# Side-chain changes in a nanobody designed against a DUF3148 protein

The target was a DUF3148 domain-containing protein from Cyanobacteriota: MSQSERIRVGDRVKILQPDYVAERMGVVVSPEELPGGQTTGRWIIQVDAEDILLSLTPQEFEVLS

The starting binder was a nanobody (VHH) of 121 residues: AVQLQASGGGFVQPGGSLRLSCAASGFLFSGGFMGWFRQAPGKEREFVSSIRVRNGSYNYADSVKGRFTISRDNSKNTVYLQMNSLRAEDTATYYCAKGFDYAGPDPWHYWGQGTQVTVSS

Predicted complex (target, then binder):
Amino acid sequence: MSQSERIRVGDRVKILQPDYVAERMGVVVSPEELPGGQTTGRWIIQVDAEDILLSLTPQEFEVLS
Amino acid sequence: AVQLQASGGGFVQPGGSLRLSCAASGFLFSGGFMGWFRQAPGKEREFVSSIRVRNGSYNYADSVKGRFTISRDNSKNTVYLQMNSLRAEDTATYYCAKGFDYAGPDPWHYWGQGTQVTVSS
Repeated sequence: MSQSERIRVGDRVKILQPDYVAERMGVVVSPEELPGGQTTGRWIIQVDAEDILLSLTPQEFEVLS
Repeated sequence: AVQLQASGGGFVQPGGSLRLSCAASGFLFSGGFMGWFRQAPGKEREFVSSIRVRNGSYNYADSVKGRFTISRDNSKNTVYLQMNSLRAEDTATYYCAKGFDYAGPDPWHYWGQGTQVTVSS
């Protein structure tokens, strides 16, 4: 089972990278997709209360339940 | 699916104006940047302008300062490039792209289809 099986849009996350937002909270807003719809394995994360938008691998954040 | 669609290109005479549009999926407007790039035949793609979508702060390449204006309309999830005082050297395919605050080594993703701008008498 891949790590992406446990990640869903709307999931709350703790950010691990990059360092300047590490330990900050965020939300998964979308899988990253190419224009043709194929996923890249990365996820788009909105940092809470910021205008910071990240494209992260599953190793760069932790899903919180 | 992610959508990033550039349009508004065309043929103009030197000194003329065009306005390019880049419509994007709404979640791309929750943060980060939108950017314009261009590529003339036989040349590398070059940066033109960028805007931080939430606060409107912007940047321009030196070659276009004073002639081009970037703007956004967050209610339409669209970024614009107003191009005035066009010159022959502005002839290129223009692309829009999404800029993330972090995305590994290259912050610019989701390159859309280009729109052709041709400036000729």

The site centered on the target's β-strands, where I44, I52, L53, L54 and L56 offered nonpolar surface. Around them lay the acidic target residues E32, E33, D51 and E60. The binder's CDR3 paired its backbone with target L53 and S55, CDR2 presented arginines to target D51, and CDR1 lay against target I44 and Q46.

Residues are numbered sequentially along each chain, not by an antibody scheme. All structures and binding effects described here were computed, and none is an experimental finding.

## Mutant 1: G31N

Binder G31, in CDR1, only grazed target Q46, D51 and L53. The G31N mutant was predicted to bind less avidly than the starting design. It could not be placed reliably on the target, but a polar amide may have been a poor neighbor for the hydrocarbon side chain of L53. Glycine was retained.

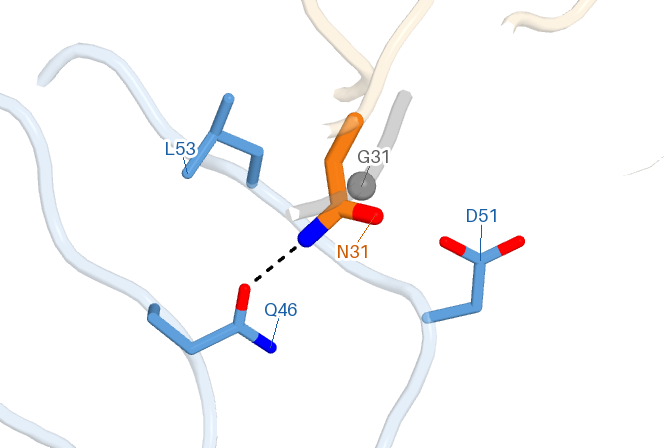
G31N is shown with the old residue in gray, the new side chain in orange and target Q46, D51 and L53 in blue. In every panel, a dashed line is a polar contact in that particular model; the discussion ignores those that don't recur across predictions.

## Mutant 2: D101E

Binder D101, in CDR3, rested against target I52 and hydrogen-bonded to the backbone of target L53, while its own backbone bonded to target Y20 and L53. Once D101E was introduced, the predicted interaction weakened, and no dependable pose emerged. Glutamate preserves the charge but adds a methylene group, so the shorter reach of aspartate probably suited these closely paired strands. Aspartate stayed.

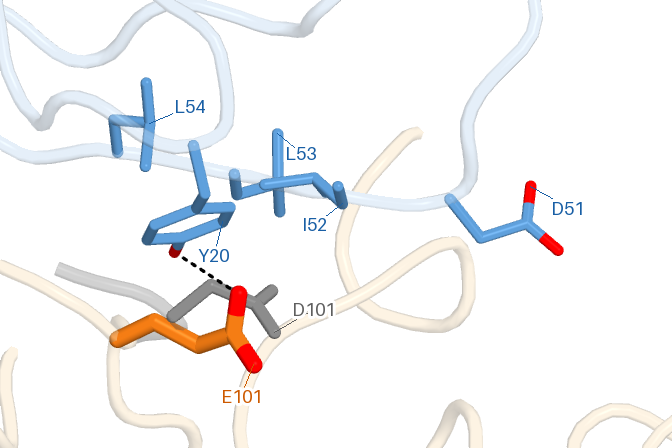
D101E is shown with target Y20, D51, I52, L53 and L54.

## Mutant 3: Y102D

Binder Y102, in CDR3, lay against target P18 and L56, paired its backbone with target S55 and hydrogen-bonded to target E60. The computed effect of Y102D on binding was unfavorable. The new contacts were uncertain, but the change removed the phenolic side chain and probably put a negative charge near both nonpolar surface and E60. It was discarded.

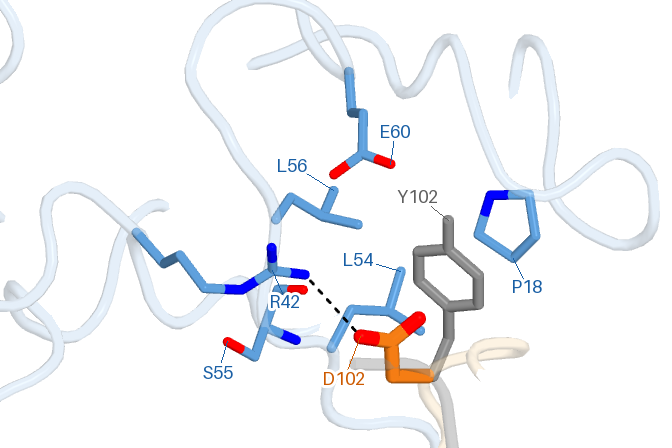
Y102D is shown with target P18, R42, L54, S55, L56 and E60.

## Mutant 4: G31L

Lacking a side chain, binder G31 made only marginal contact with target Q46, D51 and L53. Relative to the starting design, G31L made the predicted interaction stronger.

The leucine packed against target L53, and binder H109 gained packing against target E32. The hydrogen bonds from binder S30 to target Q46 and from binder G32 to target D51 were lost. Burial of nonpolar surface, which asparagine supplies poorly, probably outweighed those losses. This mutant became the best design so far.

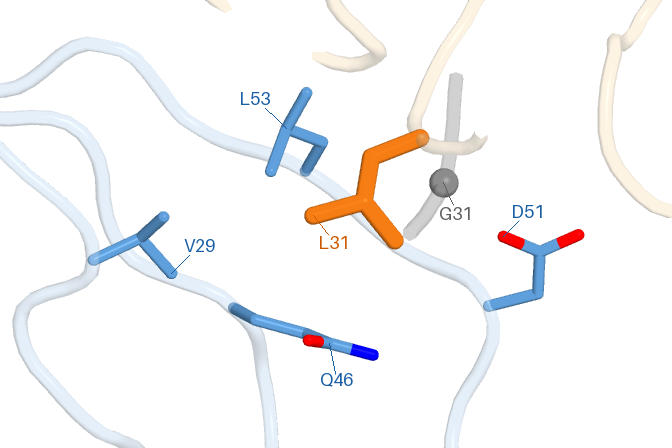
G31L is shown with target V29, Q46, D51 and L53.

## Mutant 5: Y110G

Binder Y110, in CDR3, leaned on target E32 and E33 and hydrogen-bonded to the E33 backbone. In the Y110G mutant, the modelled interaction benefited greatly.

Glycine made no lasting target contact, although binder A1, in the framework, now touched target E33. The contacts alone did not explain so large a gain. Removing the ring may have let the binder settle more comfortably against this acidic loop. Y110G was carried forward with G31L.

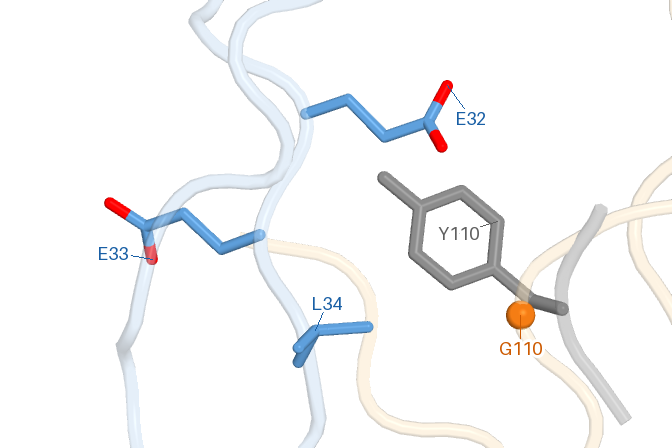
Y110G is shown with target E32, E33 and L34.

## Mutant 6: N55S

Binder N55, in CDR2, had no persistent contact with the target. The N55S mutant was expected to bind about as well as the best design so far. Serine merely brushed target D51, suggesting that this position was too peripheral for an exchange of small polar residues to matter. Asparagine was kept.

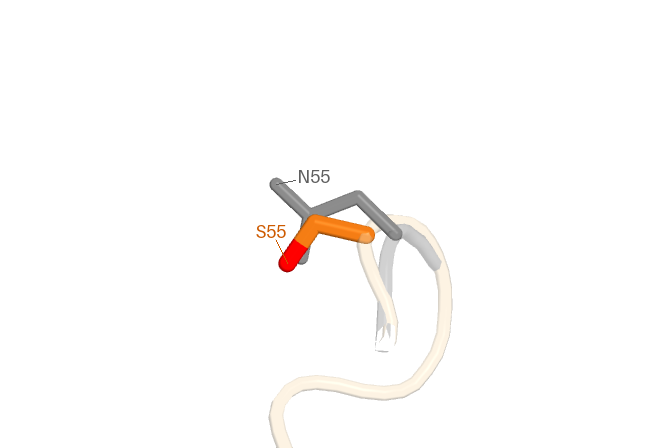
N55S is shown with no target residue close enough to be drawn.

## Mutant 7: F100V

Binder F100, in CDR3, covered target I44, L53, L54 and S55 at the center of the site. With F100V introduced, the predicted interaction weakened sharply, and the binding geometry was uncertain. Valine is also hydrophobic, but it was probably too short to span the surface beneath the phenyl ring. Phenylalanine remained.

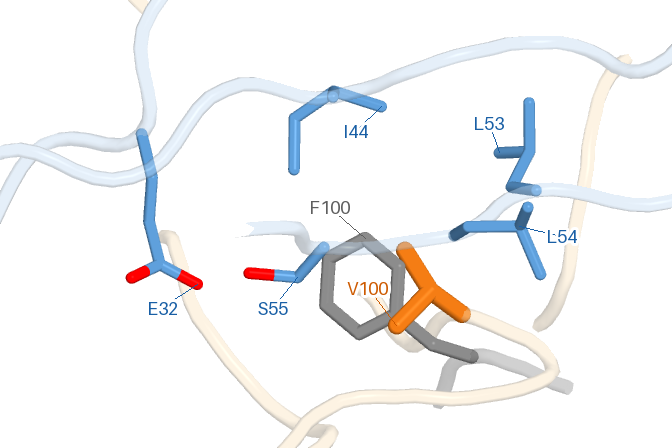
F100V is shown with target E32, I44, L53, L54 and S55.

## Mutant 8: L31I

In the best design so far, binder L31 packed against target Q46 and L53. The computed effect of L31I on binding was strongly unfavorable.

Isoleucine still touched L53 but no longer Q46. It has the same volume as leucine but branches at the β-carbon, nearer the backbone. The position therefore seemed to depend on shape as well as nonpolar character, and leucine was retained.

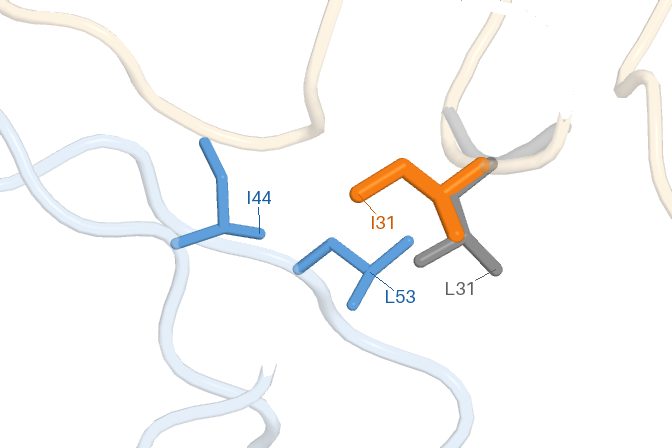
L31I is shown with target I44 and L53, with the old binder laid onto the new pose.

## Mutant 9: G104W

Binder G104, in CDR3, made glancing contact with target R42. Relative to the best design so far, G104W made the predicted interaction much weaker. No reliable pose was obtained. The indole may have lacked room beside R42, or the loop may have needed backbone angles that glycine adopts most easily. The change was dropped.

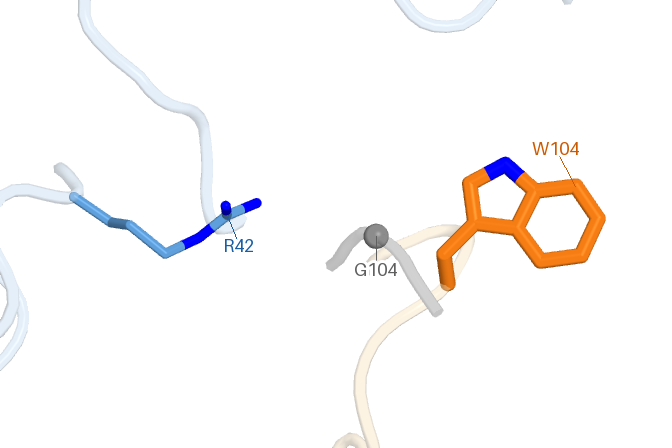
G104W is shown with target R42.

## Mutant 10: R54K

Binder R54, in CDR2, rested against target D51. In the R54K mutant, the modelled interaction suffered badly. Lysine preserved both the positive charge and the packing against D51, so the contacts did not account for the loss. Arginine's longer reach or flat guanidinium group may have mattered, and it was kept.

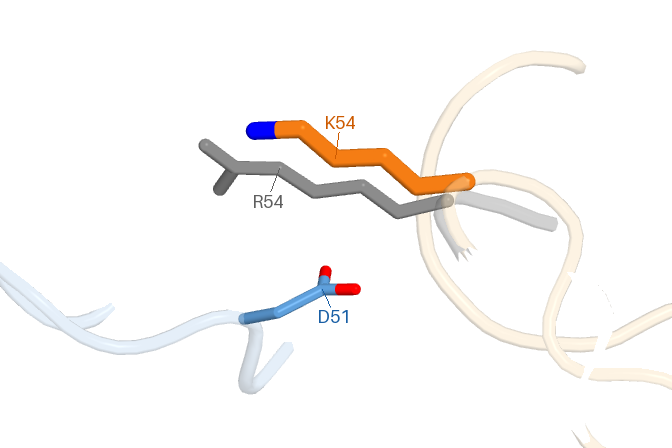
R54K is shown with target D51.

## Mutant 11: R54G

This change removed the side chain with which binder R54 met target D51. The R54G mutant was predicted to bind far less avidly than the best design so far. Glycine scarcely reached D51 and offered no countercharge. Together with the lysine result, this suggested a preference for arginine itself, which stayed in place.

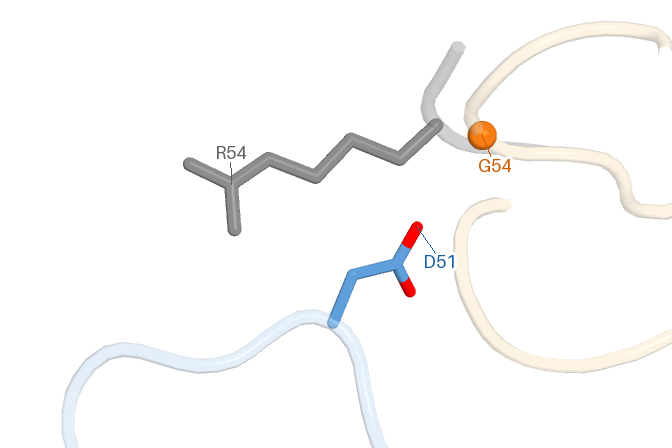
R54G is shown with target D51.

## Mutant 12: A103I

Binder A103, in CDR3, hydrogen-bonded through its backbone to target R42. Once A103I was introduced, the predicted interaction weakened greatly, and the new contacts could not be assigned with confidence. A residue that binds through its backbone can still have limits on its side chain, and the bulky, branched isoleucine may have crowded the loop out of position. Alanine was retained.

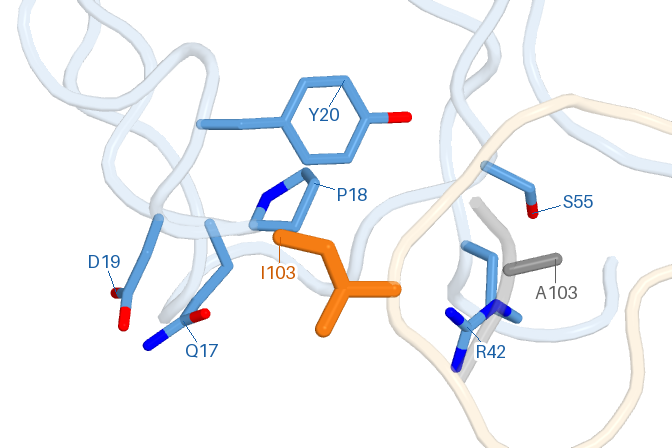
A103I is shown laid onto the earlier design's pose, with target Q17, P18, D19, Y20, R42 and S55.

## Mutant 13: Y102F

In the best design so far, binder Y102 touched target Q17, P18 and L56 and kept its hydrogen bonds with target S55 and E60. The computed effect of Y102F on binding was strongly unfavorable.

The mutant had no trustworthy pose. Because phenylalanine lacks only the hydroxyl of tyrosine, loss of the bond to E60 was the likeliest cause. The change was not adopted.

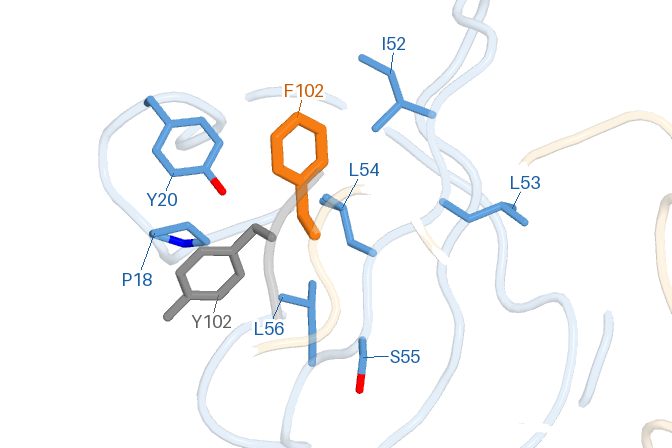
Y102F is shown with target P18, Y20 and I52 through L56.

## Mutant 14: R52S

Binder R52, in CDR2, formed a salt bridge with target D51 and hydrogen-bonded to its backbone. Relative to the best design so far, R52S made the predicted interaction much weaker, and the mutant's placement was unresolved. Serine is uncharged and cannot form the salt bridge, and it was probably too short to reach the D51 backbone. Arginine was kept.

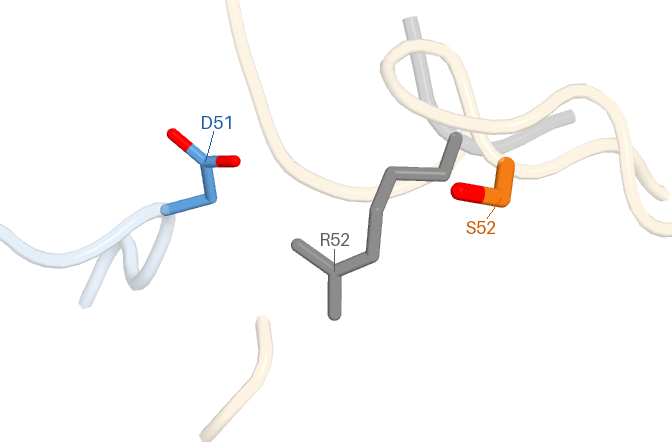
R52S is shown with target D51.

## Mutant 15: Y102V

Valine replaced binder Y102, the residue that lay against target Q17, P18 and L56 and bonded to target S55 and E60. The modelled interaction suffered greatly, and the new contacts remained in doubt. The results for aspartate, phenylalanine and valine together suggested that the site favored a ring holding a hydroxyl within reach of E60. Tyrosine stayed.

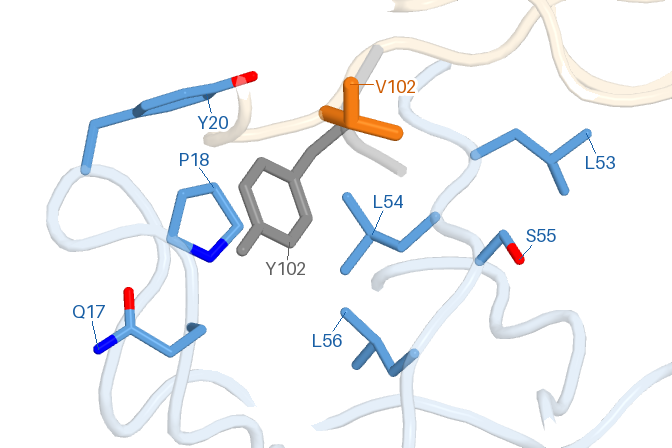
Y102V is shown laid onto the earlier design's pose, with target Q17, P18, Y20 and L53 through L56.

## Mutant 16: P105G

Binder P105, in CDR3, made no sustained contact with the target. The P105G mutant was predicted to bind more avidly than the best design so far.

Glycine made no lasting contact either, so direct interactions did not explain the gain. Proline restricts the backbone, and releasing that restraint may have helped the preceding CDR3 residues fit against the target. P105G was carried forward with G31L and Y110G.

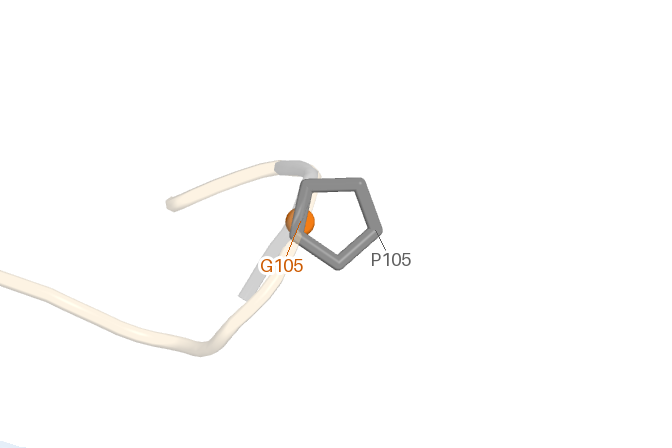
P105G is shown with no target residue near enough to be drawn.

## Mutant 17: L28T

Binder L28, in CDR1, lay against target V29 and I44. Once L28T was introduced, the predicted interaction weakened. Threonine kept the contact with V29 but lost the one with I44, probably because its shorter, more polar side chain covered this hydrophobic patch less well. Leucine was retained.

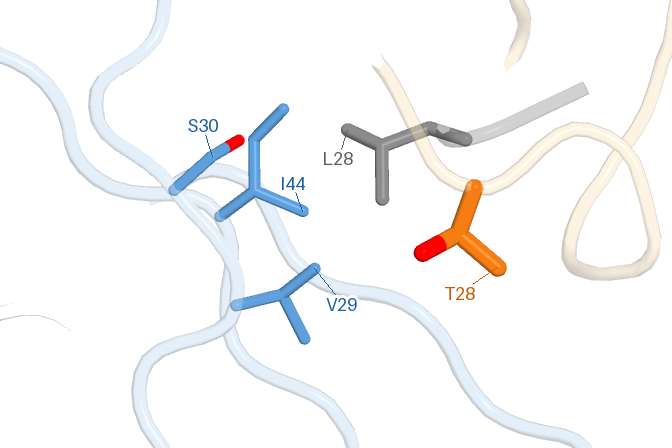
L28T is shown with target V29, S30 and I44.

## The final design

The best design overall combined G31L, Y110G and P105G. It was predicted to bind far more strongly than the starting design, and its interface was modelled with confidence.

Its sequence was: AVQLQASGGGFVQPGGSLRLSCAASGFLFSLGFMGWFRQAPGKEREFVSSIRVRNGSYNYADSVKGRFTISRDNSKNTVYLQMNSLRAEDTATYYCAKGFDYAGGDPWHGWGQGTQVTVSS

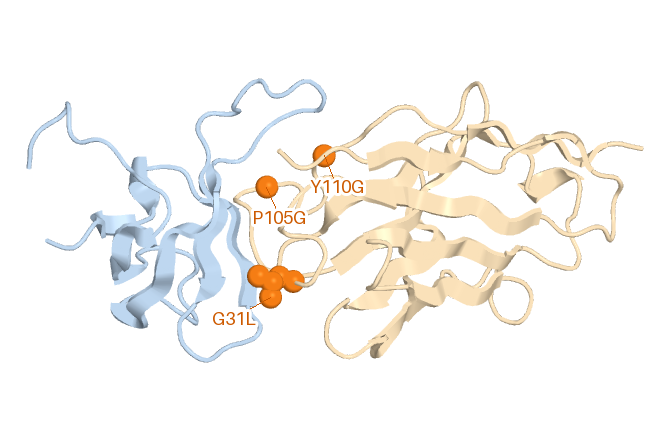
The final complex is shown with the target in pale blue, the binder in pale orange and the changes G31L, P105G and Y110G as orange spheres.

## What the target favored in a binder

The predictions favored a CDR3 paired with the target strand from L53 to S55. Binder F100 supplied a broad hydrophobic ring, D101 a short carboxylate near the target backbone, and Y102 both a ring and a hydroxyl for target E60. They also favored arginines at binder positions 52 and 54 facing target D51, and leucines at binder positions 28 and 31 covering target V29, I44 and L53.

Small residues were preferred at binder positions 103 and 104, and glycine outperformed proline at 105 and tyrosine at 110. The predictions argued against adding bulk beside target R42, shortening the central side chains or placing polar residues on the hydrophobic patch. Even the conservative changes D101E, L31I, R54K and Y102F weakened predicted binding, suggesting that side-chain length, branching and hydrogen-bonding groups mattered as well as charge and hydrophobicity.